Side-chain replacements in a minibinder against the transcriptional regulator WhiB

The target is WhiB from Pseudonocardiaceae, possibly a single domain of it: MPAPESLHYGRLDAAGRFAEADPHQLHRQVESTVERGCRDAAPEEFFPADGTRFSREALLEERDRIDTLCRSCPVREECLAAALLRGEIYGGWGGLTQPDYQVVQRLWRQRKSDRAA

The starting design is a helical minibinder of 76 residues: STEELRRRLREYERALRELERGGRVPPEAAHYLPPQFAEQLRRVNQNNDQEARQRLIRAVRVAIRAIRRELRRRRR

A model of the two together, with the target as the first chain:
Amino acid sequence: MPAPESLHYGRLDAAGRFAEADPHQLHRQVESTVERGCRDAAPEEFFPADGTRFSREALLEERDRIDTLCRSCPVREECLAAALLRGEIYGGWGGLTQPDYQVVQRLWRQRKSDRAA
Amino acid sequence: STEELRRRLREYERALRELERGGRVPPEAAHYLPPQFAEQLRRVNQNNDQEARQRLIRAVRVAIRAIRRELRRRRR
Repeated sequence: MPAPESLHYGRLDAAGRFAEADPHQLHRQVESTVERGCRDAAPEEFFPADGTRFSREALLEERDRIDTLCRSCPVREECLAAALLRGEIYGGWGGLTQPDYQVVQRLWRQRKSDRAA
Repeated sequence: STEELRRRLREYERALRELERGGRVPPEAAHYLPPQFAEQLRRVNQNNDQEARQRLIRAVRVAIRAIRRELRRRRR
């Protein structure tokens, strides 16, 4: 598992705003937002083949591609938070590539476990 | 939870069966799908869009494989 970067901590912190939100309601808010940049994108752009490995160069290209789709999305932070709250285990969410989402999800689960202790 | 993940898998499998047989994805299954799929799903269900259908089939298959792998990991 790659080490977290400042990108991951920043996105984790932003998603924390929604830690107490109703996941179902947040998911519906995202679904109903017409202005999402992913609306016209092919669904597989967020779900690379299972087992795909990203070289550093491929990861940077993937980040740029996802950023083009998501940087102006009005529910970008809500999208990530809803995915984390629902326990999504794969794919790219809220402006994160699939591998970056995996890092943030791991950090999210760790914070949740730490608070429960 | 593992039970929630199994429920999600069942709904993804239901969606895939409808997509593969040329049908419409029912609302119950559609609710479980990622919001990134929503416009392509609309095109399938409203317009029988074959390109959108094939894109969704590929993406749903990837998601199903990921969920199955995670469920196997949790059982061992």

The site on the target combines a nonpolar surface (Pro43, Phe46, Phe47, Ile89, Tyr90 and Trp93) with charged residues such as Arg39, Glu44, Asp50, Arg86 and Glu88. The binder meets it mainly through helices 3 and 4. All structures and effects on binding described here come from computation, not experiment. Each step alters the working design, meaning the best one so far.

1. Leu56Phe replaces a helix 4 leucine that rests on target Pro43. So edited, the binder is predicted to bind far less strongly. No reliable complex emerges, so contacts cannot explain the loss, although the ring may be too bulky. Leu56 stays.

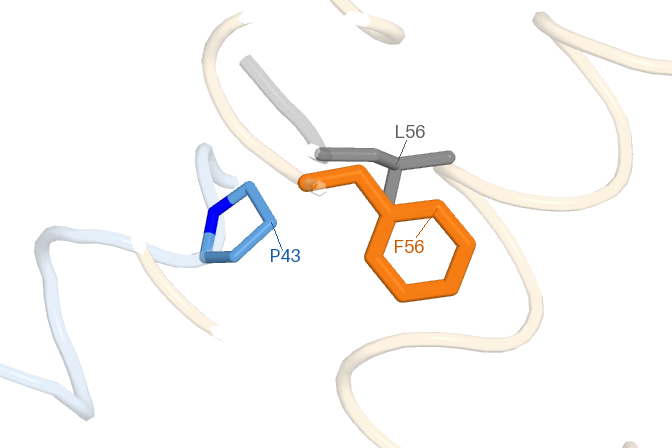
Leu56Phe beside target Pro43, with the old side chain gray, the new one orange and the target's residues blue. In every panel, a dashed line is a polar contact in that particular model; the description keeps to bonds found in a majority of the models.

2. Arg8Asn replaces a helix 1 arginine that forms a salt bridge with target Glu88 and hydrogen-bonds to the backbone of target Arg86 and Gly87. The modelled binder holds the target about as firmly. Asn8 and binder Tyr12 both hydrogen-bond to target Glu88, which, with less repulsion from target Arg86, may offset the lost bonds. Arg8 is retained.

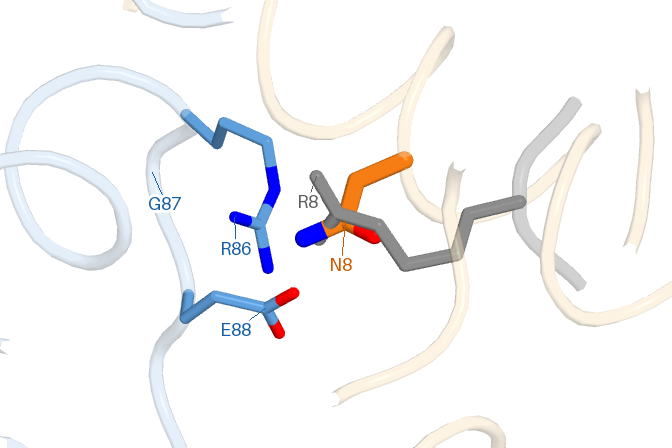
Arg8Asn with target Arg86, Gly87 and Glu88.

3. Arg8His/Ala30Arg/Pro34Ile changes the same arginine, a helix 2 alanine that grazes target Glu31, and a loop proline lying against target Phe47 and Trp93. Engagement is expected to be severely impaired. The binder cannot be placed with confidence, and no single replacement can be blamed. None is kept.

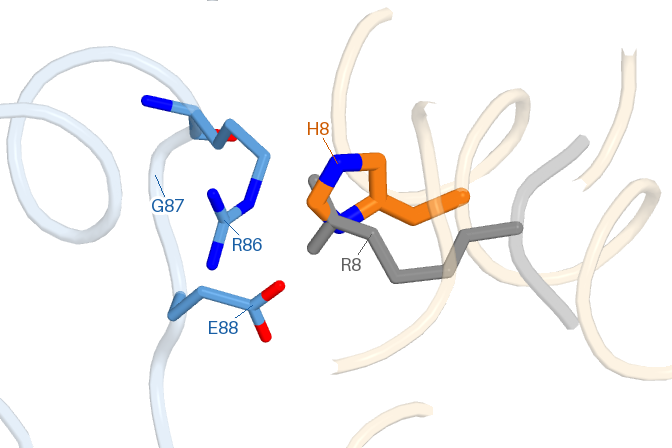
Arg8His with target Arg86, Gly87 and Glu88.

4. Ala59Arg lengthens a helix 4 residue that touches target Pro43. The edited binder is predicted to bind about as strongly. Arg59 reaches target Glu44, Phe47 and Ala49 and hydrogen-bonds to the Phe47 backbone, but binder Val62 and Ala63 lose contact with that phenylalanine. One set of contacts seems to be traded for another, and Ala59 stays.

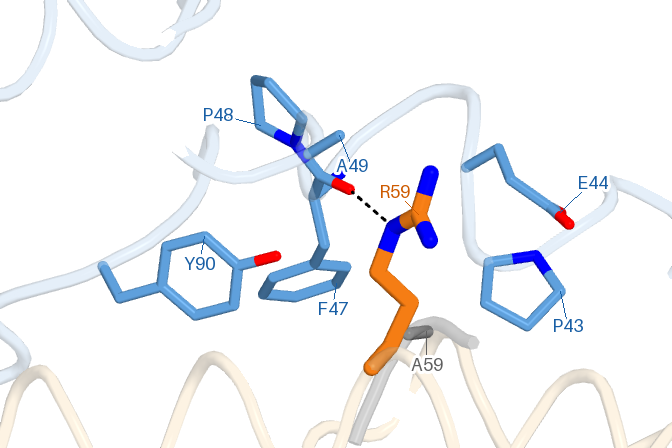
Ala59Arg with target Pro43, Glu44, Phe47 and Ala49.

5. Gln36Lys alters a helix 3 glutamine that sits against target Cys38, Phe46 and Trp93 and hydrogen-bonds to the backbone of target Gly92. With lysine, the modelled binder holds less firmly. Lys36 keeps these partners except Cys38, while binder Pro34 and Pro35 each give up a contact. A longer, charged side chain probably fits this largely nonpolar niche poorly. Gln36 remains.

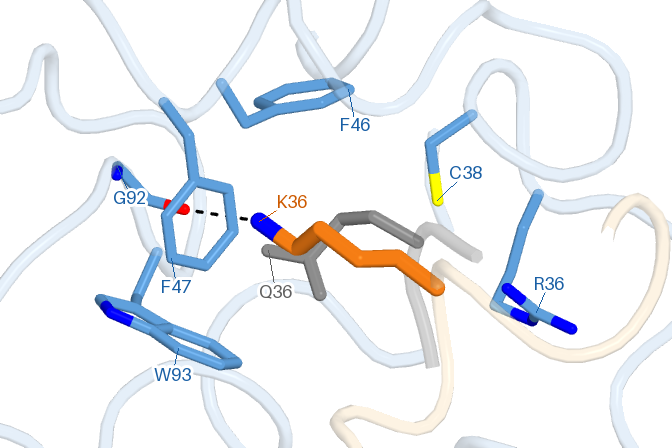
Gln36Lys with target Cys38, Phe46, Gly92 and Trp93.

6. Gln40His replaces a helix 3 glutamine that leans on target Pro43. Engagement is expected to be enhanced. His40 touches the same proline, so the contacts offer no clear explanation, though a flat, less flexible ring may sit better there. His40 enters the working design.

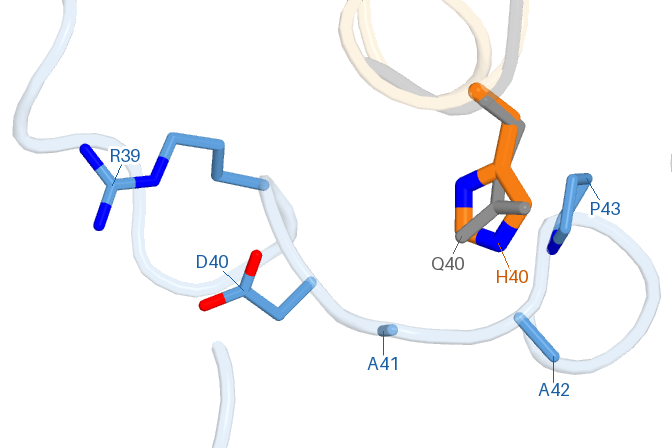
Gln40His with target Arg39 through Pro43.

7. Pro35Val/His40Gln/Arg75Ala reverses that change beside target Pro43, removes a helix 4 arginine with no lasting target contact, and replaces a helix 3 proline that touches target His27, Val30 and Glu31. The binder is predicted to bind about as strongly. Val35 exchanges packing against target His27 for target Arg36 and keeps the backbone hydrogen bond to the latter. The other replacements may compensate for losing His40, but their shares are unresolved. The working design is unchanged.

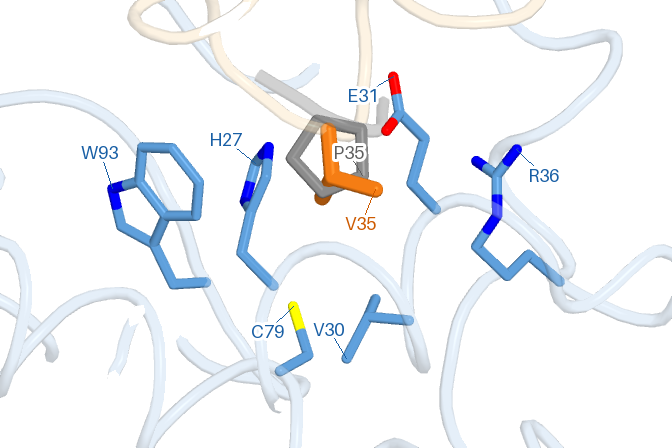
Pro35Val with target His27, Val30, Glu31 and Arg36.

8. Pro34Trp enlarges the loop residue that lies against target Phe47 and Trp93. In the model, the binder holds less firmly. Trp34 only brushes target Arg86 and Trp93, and binder His31 and Tyr32 lose backbone hydrogen bonds to the target. The compact proline probably both fits this surface and shapes the loop, and it is retained.

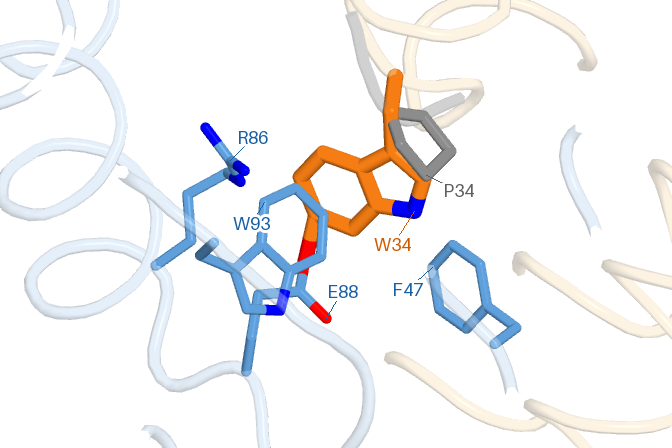
Pro34Trp with target Phe47, Arg86, Glu88 and Trp93.

9. Arg69Lys replaces a helix 4 arginine that forms a salt bridge with target Asp50. Engagement is expected to be roughly preserved. Lys69 scarcely reaches the aspartate, suggesting that this bridge contributes little or that a nearby positive charge suffices. Arg69 stays.

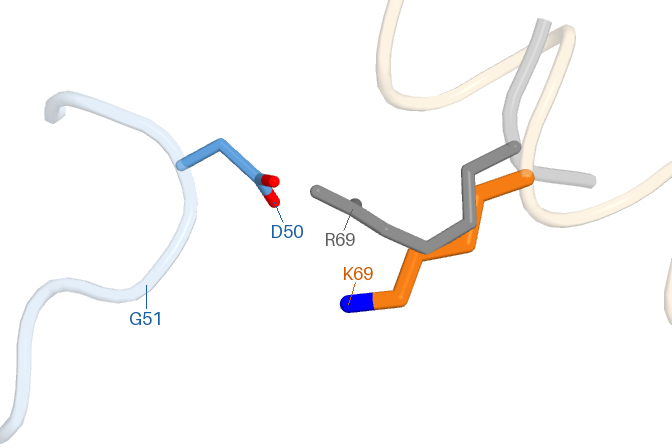
Arg69Lys with target Asp50 and Gly51.

10. Phe37Leu changes a helix 3 residue that rests against target Pro43 and Phe47. So edited, the binder is predicted to bind more strongly. Leu37 keeps both partners, while new hydrogen bonds join binder Tyr12 to target Glu88 and binder His31 to target Glu31. The smaller side chain may let the binder settle better, although binder Arg55 loses some packing. Leu37 is carried forward.

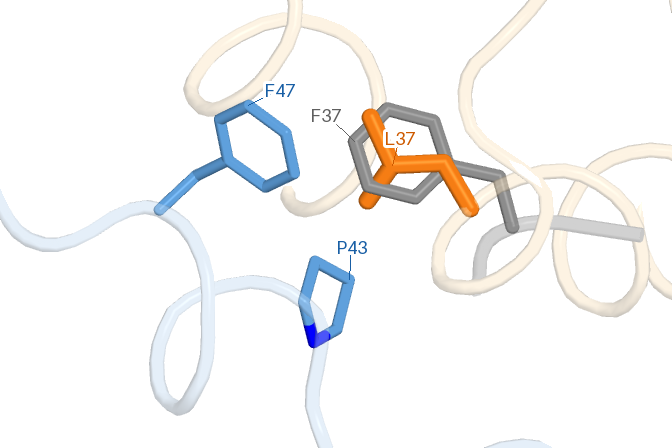
Phe37Leu with target Pro43 and Phe47.

11. Arg43Leu replaces a helix 3 arginine that pairs with target Asp40 and hydrogen-bonds to the backbone of target Arg39. The modelled binder holds far less firmly. Leu43 finds no stable partner, and helix 1 also loses contacts. Leucine can supply neither the charge nor the hydrogen bond, which likely explains the loss. Arg43 remains.

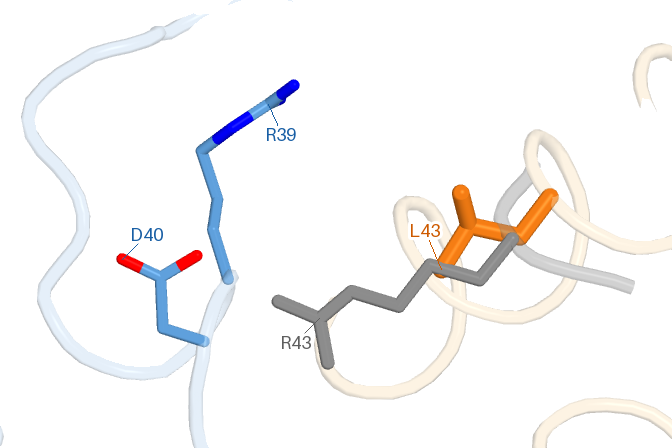
Arg43Leu with target Arg39 and Asp40.

12. Arg55Gln alters a helix 4 arginine that lies on target Pro43 and forms a salt bridge with target Glu44. Engagement is expected to be impaired. Gln55 keeps the packing but not the bridge, and binder His40 loses contact with target Ala41 and Ala42. Positive charge appears useful here, and Arg55 stays.

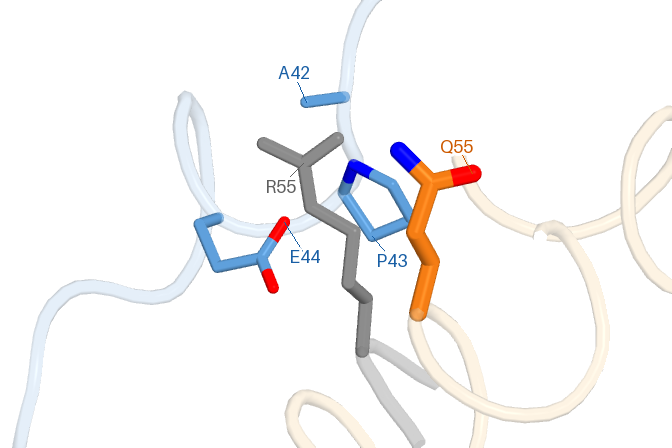
Arg55Gln with target Ala42, Pro43 and Glu44.

13. Glu4Phe/Leu5Val/Pro35Val changes two helix 1 residues, the first grazing target Arg86 and the second resting on target Ile89, along with the proline now against target His27 and Val30. The binder is predicted to bind more strongly. Phe4 only skims target Leu85 and Arg86, Val5 still meets target Ile89, and Val35 lies against target Val30, Glu31 and Arg36. Binder Arg58 gains a salt bridge to target Glu44, and binder Ile67 reaches target Ile89. Better nonpolar fit is plausible, but no replacement can be credited alone. All three join the working design.

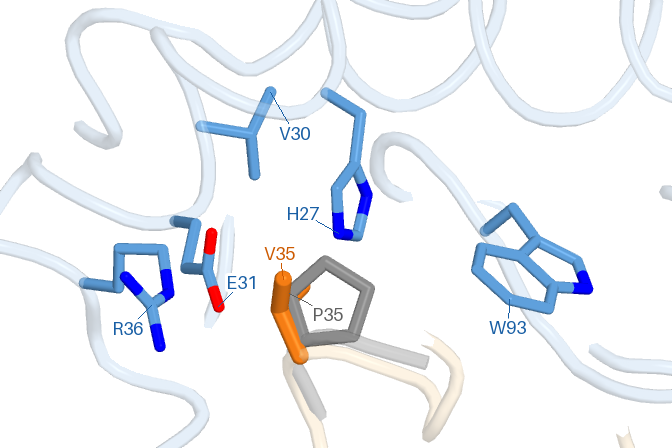
Pro35Val with target His27, Val30, Glu31, Arg36 and Trp93.

14. Val5Lys replaces the helix 1 valine touching target Ile89. With lysine, the modelled binder holds far less firmly. Lys5 still meets the isoleucine but comes near target Arg109. Repulsion, together with the cost of placing a charge against a nonpolar side chain, is the likely cause. Val5 is kept.

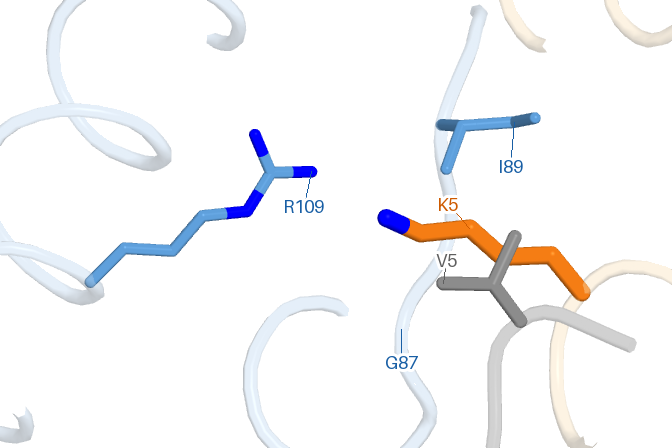
Val5Lys with target Gly87, Ile89 and Arg109.

15. Val35Phe enlarges the helix 3 valine that contacts target Val30, Glu31 and Arg36. Engagement is expected to be greatly impaired. Phe35 additionally reaches target His27, Cys38, Cys79 and Trp93, but loses the backbone hydrogen bond to target Arg36, and several helix 1 contacts disappear. The ring may wedge the binder out of position despite touching more of the target. Val35 stays.

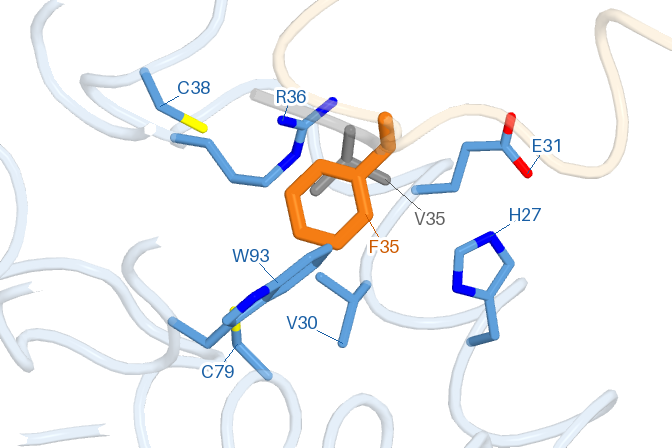
Val35Phe with target His27, Val30, Glu31, Arg36, Cys38, Cys79 and Trp93.

16. Gln36Asp/Glu39Asp/Arg58Met alters the glutamine bonded to target Gly92, a helix 3 glutamate lying along target Arg39, and the helix 4 arginine paired with target Glu44. The binder is predicted to bind far less strongly. Asp36 loses target Cys38 and Gly92 and Met58 has no lasting contact, although Asp39 gains a salt bridge to target Arg36. The losses probably outweigh that gain, but the individual effects cannot be separated. None is adopted.

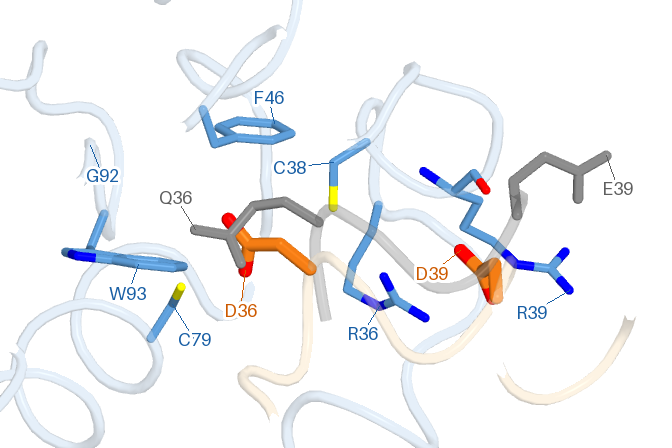
Gln36Asp/Glu39Asp with target Arg36, Cys38, Arg39, Phe46, Gly92 and Trp93.

The best design overall carries Glu4Phe/Leu5Val/Pro35Val/Phe37Leu/Gln40His and is predicted to bind far more strongly than the starting design: STEFVRRRLREYERALRELERGGRVPPEAAHYLPVQLAEHLRRVNQNNDQEARQRLIRAVRVAIRAIRRELRRRRR

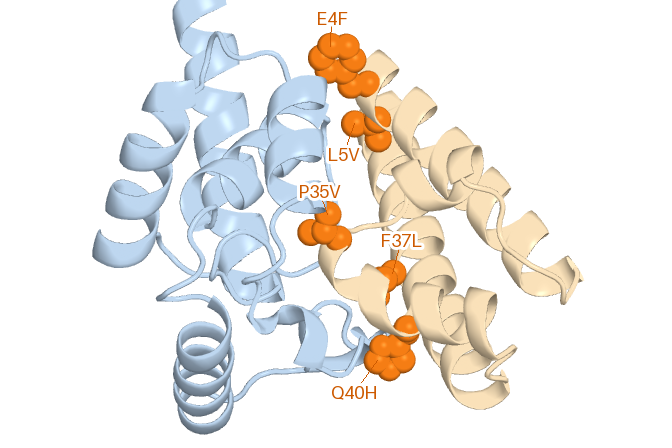
The whole final complex, with the target pale blue, the binder pale orange and side chains that differ from the start as orange spheres.

For this target, the predictions favor a closely fitted core of moderately sized binder side chains: Pro34 against target Phe47 and Trp93, valine or proline at 35 beside target Val30, neutral Gln36 bonded to target Gly92, and Leu37 and His40 on target Pro43. Nonpolar residues at binder position 5 and along helix 4 extend the interface across target Ile89, Tyr90 and Phe47. Around this core, they favor arginine at binder position 55, opposite target Glu44, and at 43, although its bridge to target Asp40 is not evident in the final model. Binder positions 8, 59 and 69 each tolerate the single replacement tried. The predictions disfavor large aromatic rings at binder positions 34, 35 and 56, lysine at 5 or 36, and loss of the positive charge at 43 or 55.